The target was bleomycin resistance protein from a Rhodobiaceae bacterium.

Target sequence: MSLTPTLRYGATMVPVRDVARSVDFYVLTLGFTVVFQAEDNSVANVHRGPVHIHLQACDDEDVLKVTAENIAVYIEVDGLDALWLEFSPRLSKLPQGSVRPPFDQPYGMREFHVKDLDGMLMFFGEEIAG

Starting nanobody, numbered sequentially like the target: QVQLVESGGGLVQPGGSLRLSCAASGSIFNIFALGWYRQAPGEQRESVASMMSNGRIHYADSVKGRFTISRDNAKNTVALQMNSLKPEDTAVYYCHALAIRGGRLDEYWGQGTQVTVSS

Co-folded model of the target and the binder:
Amino acid sequence: MSLTPTLRYGATMVPVRDVARSVDFYVLTLGFTVVFQAEDNSVANVHRGPVHIHLQACDDEDVLKVTAENIAVYIEVDGLDALWLEFSPRLSKLPQGSVRPPFDQPYGMREFHVKDLDGMLMFFGEEIAG
Amino acid sequence: QVQLVESGGGLVQPGGSLRLSCAASGSIFNIFALGWYRQAPGEQRESVASMMSNGRIHYADSVKGRFTISRDNAKNTVALQMNSLKPEDTAVYYCHALAIRGGRLDEYWGQGTQVTVSS
């Protein structure tokens, strides 16, 4: 029987100013789990279910700014309102402007938005039945 | 900056068809959603059809089954095929884009093209 290849998952590689602080954010605020964290904090891999984020240490302020201004991660969710209830008490501690609570988009998705510690926009979205 | 240019509007009899086209130009990297709104005289602008970059499509209930949105990725255009047109479809139709810029979701609008459905 011949081997049929499969794709197991993909990961978003994200430059961050402080890997340890970003790990704390993904774990404590967004409920991710650490897969791997280098001892020198040069890189860490976190996931929640099939969503994988690779956090890479970056001290280039131009790269961080361009990433924050131009890149976003879209995470599709089943049970968006329940996820919001999980996150919202933890998100109140973030700087003003970091969070947009649930709303309906014209393209048929209900969403909420969170910026990570370095300003990258994260979308959590669920298809509106109908 | 992103520029949106609509074409294809006009006058058509009830039951007829029109095809609108919208070309996106400029700094169009990171367009997240592209679609169509319309505004009739004295009314608020309303979403008609929208397509996410992942191919998901949403239609207003009033146009489902009659309008079809499509995208030509090679030419960076979006089209709206409007069949079985009714007088209540009379409006200025606007191309609309959502793009990520400056760490936020920004909206871009075309100038609009008039569609008139009248006998």

All structures and effects described here came from computer prediction, and real binding may differ.

## Trial 1: F32Y

F32Y added a hydroxyl to a ring in the binder's CDR1. The starting design, which served as the first baseline, had no reliable docking position, so F32 had no assignable partners. The substitution was predicted to destabilize the complex. The variant also lacked a dependable placement, leaving no contacts to explain the result.

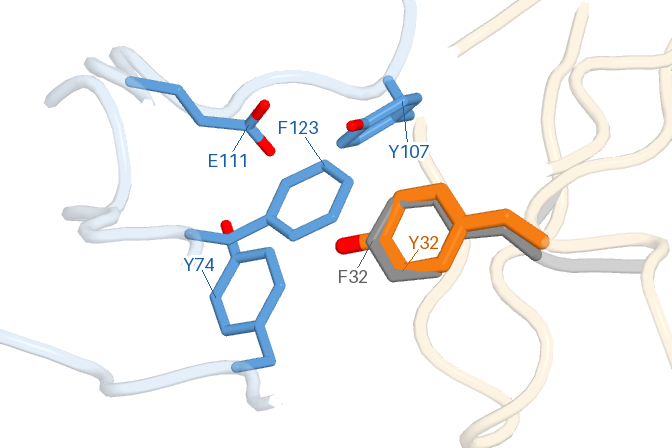
F32Y is shown near target Y74, Y107, E111 and F123, with the old side chain gray, the new one orange and target residues blue. In every panel, a dashed line is a polar contact in that particular model; some don't hold up in repeat predictions, and the text doesn't count them.

## Trial 2: A33V and R56K

A33V in CDR1 and R56K in CDR2 changed two more residues without known partners. Together they were predicted to stabilize the complex, and both entered the baseline. A defined interface emerged: V33 lay against target Y107, while K56 formed salt bridges with target E76 and E127. Added nonpolar surface and well-placed charge could each have helped.

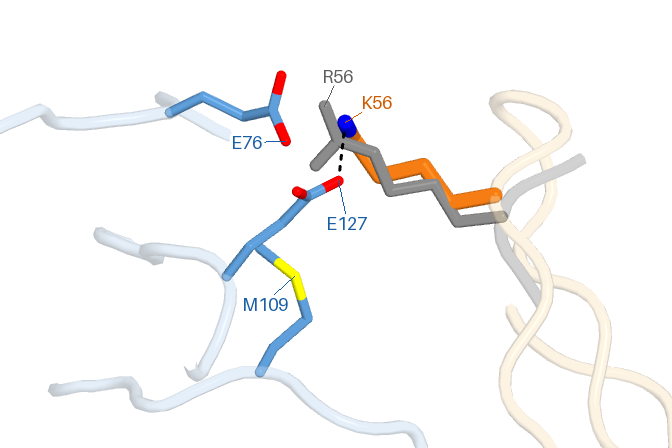
R56K is shown with target E76, M109 and E127.

## Trial 3: L98F

L98F replaced a CDR3 leucine that rested against target Y107. Predicted to stabilize the complex, it was carried forward. F98 kept that contact and also reached target P106, probably because a broad aromatic face covered this proline and tyrosine loop more fully.

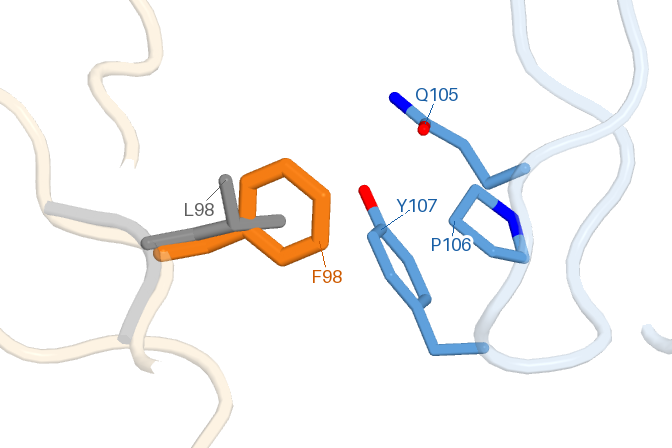
L98F is shown with target Q105, P106 and Y107.

## Trial 4: G103R

G103R introduced a long, charged side chain into CDR3, where the glycine backbone had hydrogen-bonded to target K115 and to the backbone of target E69. The prediction was a less stable complex, so glycine stayed.

R103 touched target A68, E69 and G119 and kept the K115 bond, while binder Y37 gained contact with target P106. The backbone bond to E69 disappeared, however. Glycine can adopt conformations that other residues resist, and this bond may have needed one.

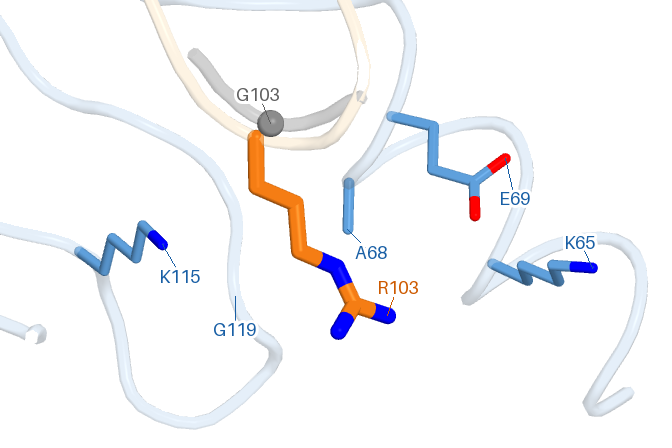
G103R is shown with target A68, E69, K115 and G119.

## Trial 5: G103K

G103K put a slimmer positive side chain on the same glycine, which bonded to target E69 and K115. This too was predicted to destabilize the complex. K103 touched target A68 and E69 and held the K115 bond, but again the E69 backbone bond was lost. Binder F32 also shifted from target Y74 to F123. Backbone fit apparently mattered more here than a charge complementary to E69.

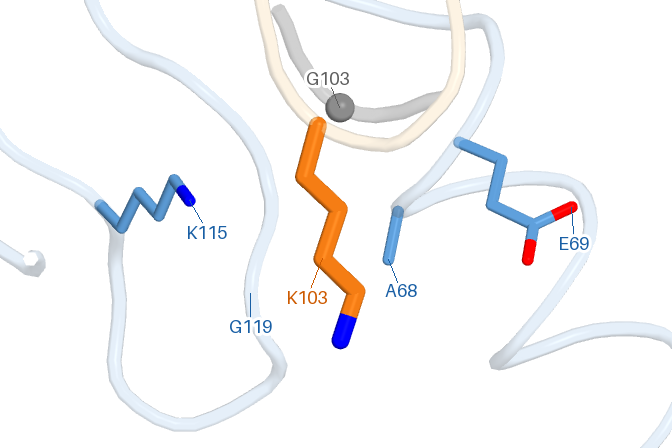
G103K is shown with target A68, E69, K115 and G119.

## Trial 6: K56N and G103L

K56N removed the charge paired with target E76 and E127, and G103L replaced the glycine bonded to target E69 and K115. The pair was predicted to destabilize the complex severely and was discarded. No reliable binding arrangement remained. Two polar anchors may have failed at once, though their shares could not be separated.

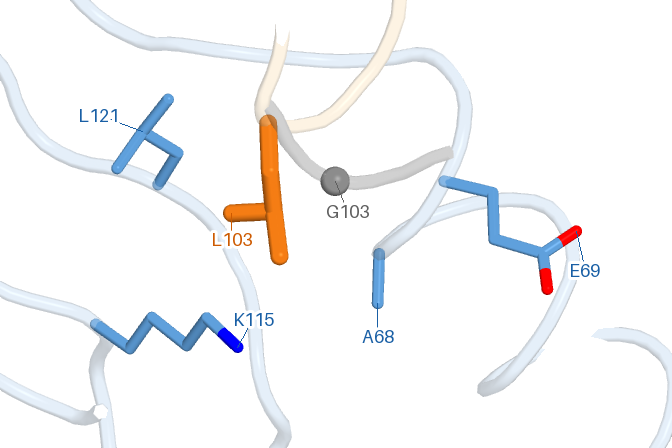
G103L is shown with target A68, E69, K115 and L121.

## Trial 7: I100H

I100H exchanged a CDR3 isoleucine, nestled against target N70, A72 and F123, for a polar ring. A loss of complex stability was predicted, and isoleucine was retained.

H100 touched target I71 and A72 but left N70 and F123. Binder G103 lost its E69 bond, although binder H58 gained a hydrogen bond to the backbone of target P106. The branched hydrocarbon probably fitted this largely nonpolar patch better and helped position the loop.

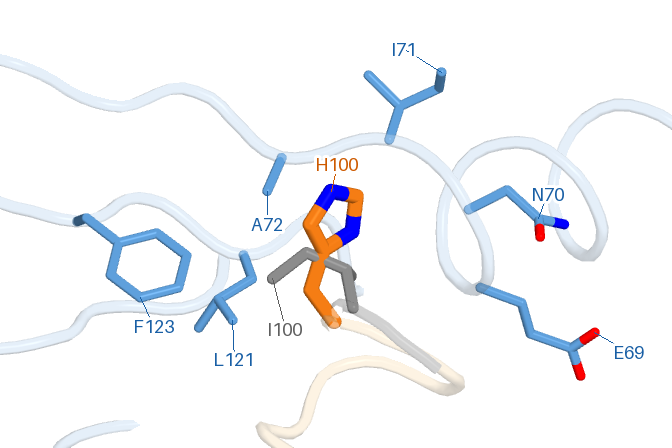
I100H is shown with target N70, I71, A72 and F123.

## Trial 8: V33A

V33A restored the original alanine in place of the valine touching target Y107. The reversal was predicted to destabilize the complex, so V33 remained. A33 still met Y107, and binder Y37 picked up target P106. Valine's two extra methyl groups likely filled the space more snugly, which suggested that it had contributed in trial 2.

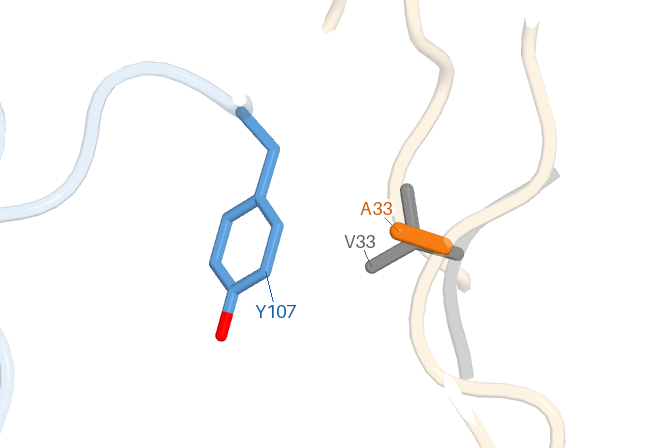
V33A is shown with target Y107.

## Trial 9: F98M and L105K

F98M and L105K altered two hydrophobic CDR3 contacts, the first with target P106 and Y107, the second with target F123. The predicted destabilization was large, and neither was kept. The model could no longer place the binder with confidence. Losing an aromatic face, bringing a charge against F123, or both could have been responsible.

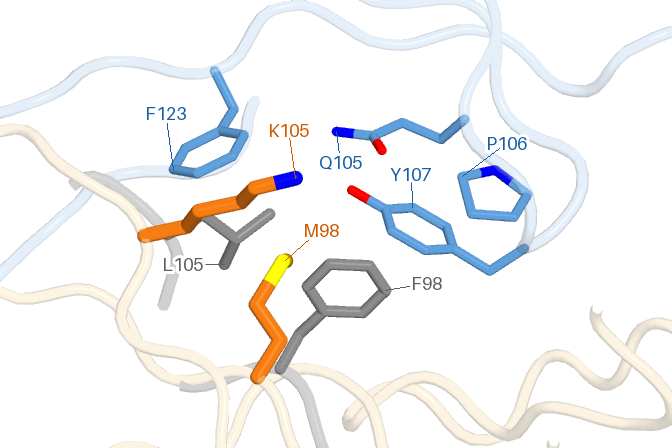
F98M and L105K are shown with target Q105, P106, Y107 and F123.

## Trial 10: N54S and R101Y

N54S shortened a CDR2 residue hydrogen-bonded to target E76, while R101Y replaced a CDR3 arginine that only grazed target E69. Predicted stability was essentially unchanged, and the baseline stood. S54 had no persistent partner, Y101 remained marginal, and binder Y37 touched target P106. Unless opposing effects cancelled, neither original side chain contributed much.

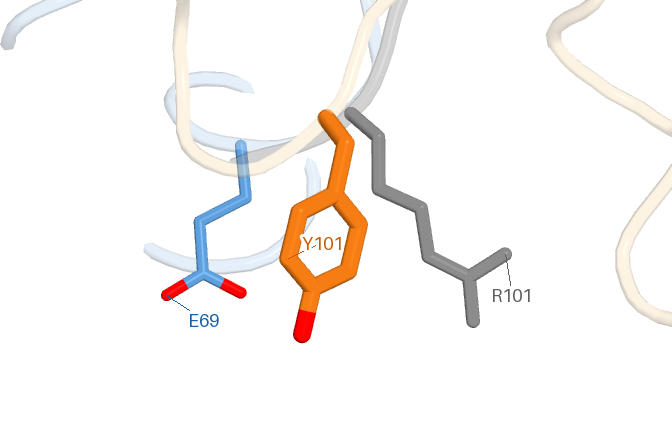
R101Y is shown with target E69.

## Trial 11: N54D and K56Q

N54D made the hydrogen-bond partner of target E76 acidic, and K56Q neutralized the lysine bridging target E76 and E127. In combination they were predicted to destabilize the complex and were dropped. Q56 offered a hydrogen bond to E76 in place of the salt bridges, and D54 sat near that same glutamate. Weaker attraction and added repulsion plausibly both counted.

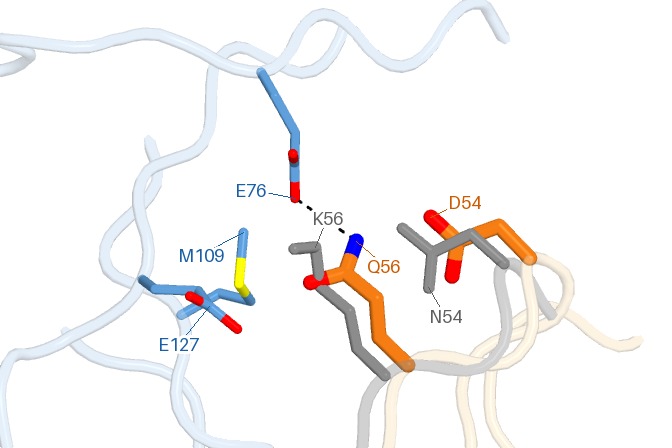
K56Q and N54D are shown with target E76, M109 and E127.

## Trial 12: F29W and L105R

F29W enlarged a CDR1 ring that brushed target N70, and L105R replaced the leucine against target F123. The complex was predicted to be far less stable, leaving the baseline in place.

W29 made fuller contact with N70, but binder R105 lay near the like charge of target R100. Binder F98, I100 and G103 lost their links to target P106, N70 and E69, respectively. Repulsion may have displaced CDR3, although a role for the tryptophan could not be excluded.

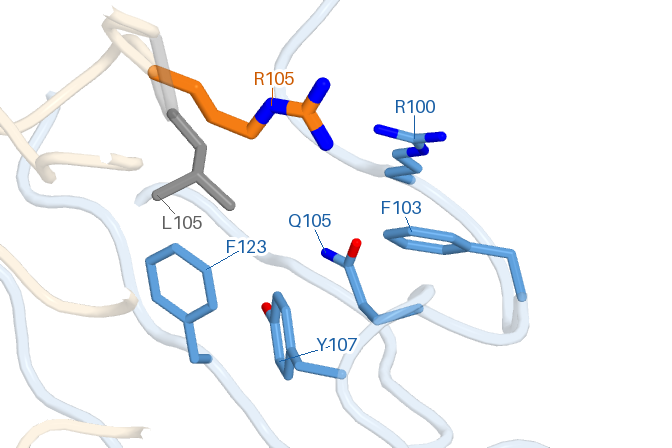
L105R is shown with target R100, F103, Y107 and F123.

## Trial 13: F32L

F32L substituted a smaller aliphatic side chain for the binder ring lying against target Y74 and Y107. The change was predicted to stabilize the complex and joined the baseline. L32 kept Y74 and exchanged Y107 for target F123. Leucine may have settled among these aromatics more easily than either phenylalanine or the tyrosine of trial 1.

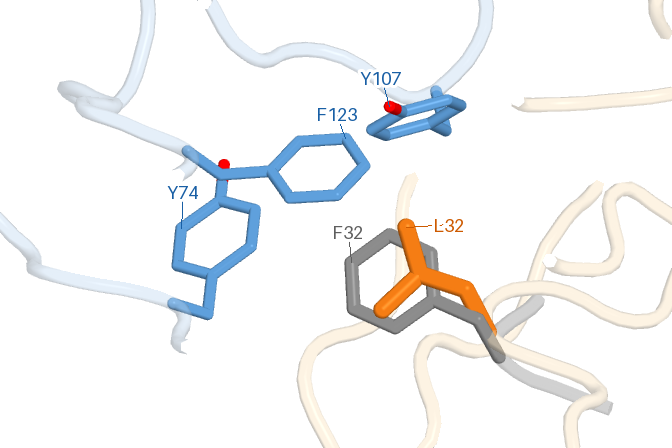
F32L is shown with target Y74, Y107 and F123.

## Trial 14: L32D and R101S

L32D placed a carboxylate where leucine had met target Y74 and F123, and R101S shortened the arginine skimming target E69. Strong destabilization was predicted, and both were rejected. D32 lost both aromatic partners and scarcely reached target Y107, while S101 stayed peripheral. The aspartate was the likelier cause, since charge is costly to bury among nonpolar rings, but it was not tested alone.

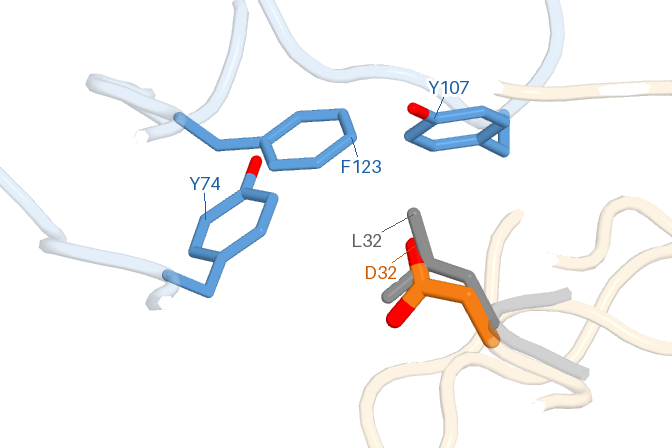
L32D is shown with target Y74, Y107 and F123.

## Trial 15: L105I

L105I moved the branch point of the binder side chain touching target F123. Though conservative, it was predicted to destabilize the complex, and leucine stayed. I105 still met F123 and binder Y37 gained target P106, but binder L32 lost target Y74. Shape seemed to matter alongside hydrophobicity, perhaps because binder residues 32 and 105 shared the surface of F123.

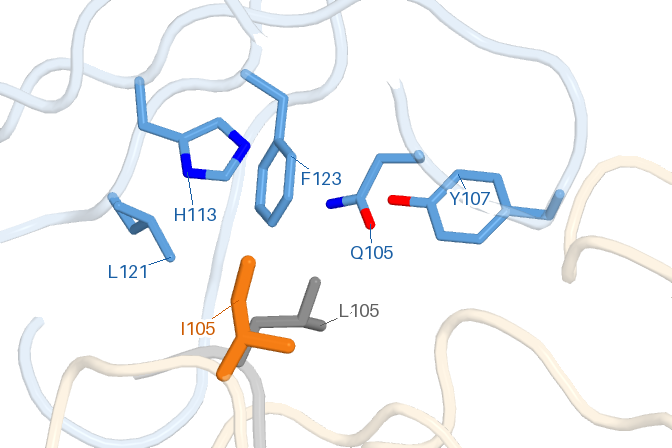
L105I is shown with target Y107, H113, L121 and F123.

## Trial 16: F98L

F98L returned the original leucine to the position covering target P106 and Y107. In the prediction this destabilized the complex, so F98 was kept. L98 reached only Y107, mirroring trial 3 and supporting the idea that the ring helped by spanning both residues.

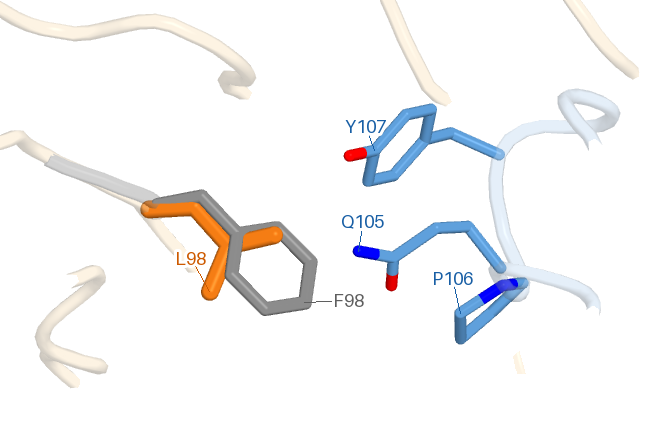
F98L is shown with target Q105, P106 and Y107.

## Trial 17: K56E and G103H

K56E reversed the charge facing target E76 and E127, while G103H put a ring on the glycine bonded to target E69 and K115. This variant was predicted to destabilize the complex greatly and was set aside. As in trial 6, no trustworthy docking position survived. Repulsion among glutamates and a constrained CDR3 backbone were both plausible causes.

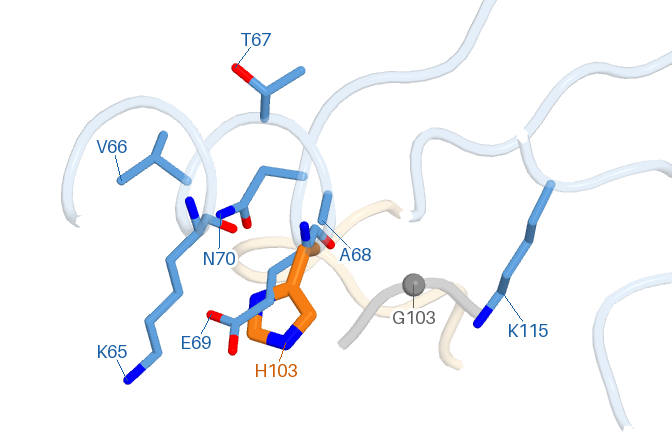
G103H is shown with target A68, E69 and K115, with the variant laid onto the earlier design's pose.

## Trial 18: N54S and R104D

N54S trimmed the asparagine that by now only grazed target E76, and R104D reversed the charge of a CDR3 residue at the fringe of target L121. The two were predicted to stabilize the complex and were adopted. Both new residues remained just as marginal, so the contacts did not explain the gain, and neither substitution could be credited alone.

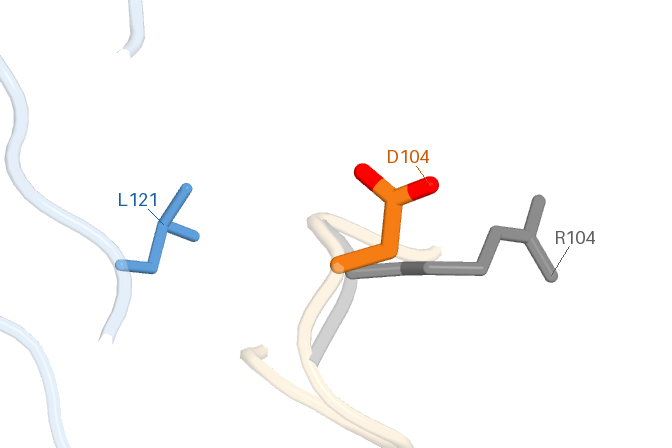
R104D is shown with target L121.

## The final design

The best design carried F32L, A33V, N54S, R56K, L98F and R104D. It was predicted to form a far more stable complex than the starting nanobody, with moderate confidence in the modelled interface.

Final sequence: QVQLVESGGGLVQPGGSLRLSCAASGSIFNILVLGWYRQAPGEQRESVASMMSSGKIHYADSVKGRFTISRDNAKNTVALQMNSLKPEDTAVYYCHAFAIRGGDLDEYWGQGTQVTVSS

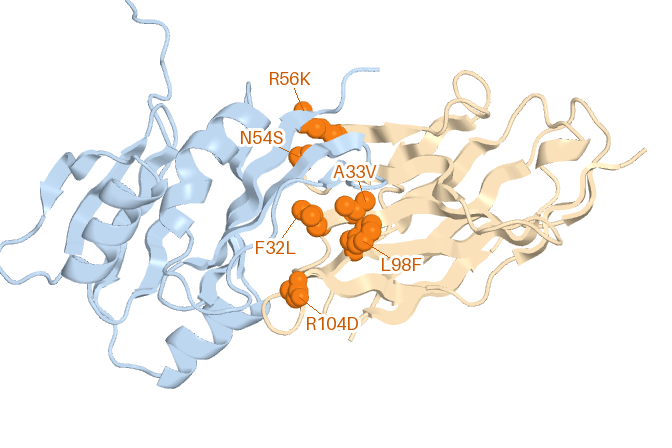
The final complex is shown with the target pale blue, the binder pale orange and side chains that differ from the start as orange spheres.

## What the target wants from a binder

The predictions favored closely fitted hydrophobic side chains over target Y74, P106, Y107 and F123. On the binder, this meant leucine at 32 and 105, valine at 33, isoleucine at 100 and phenylalanine at 98. Binder F29, M52 and H58 extended the contact surface, though their individual contributions were untested.

Two polar anchors completed the predicted interface. Binder K56 supplied a positive charge for target E76 and E127. Binder G102 and G103 bonded backbone to backbone with target E69, and G103 also reached target K115. Binder positions 54, 101 and 104 were peripheral.

The predictions argued against any of the side chains tried at 103, smaller residues at 33 or 98, histidine at 100 and isoleucine at 105. On evidence from paired substitutions only, they also disfavored losing the positive charge at 56 and placing charged residues at 32 or 105.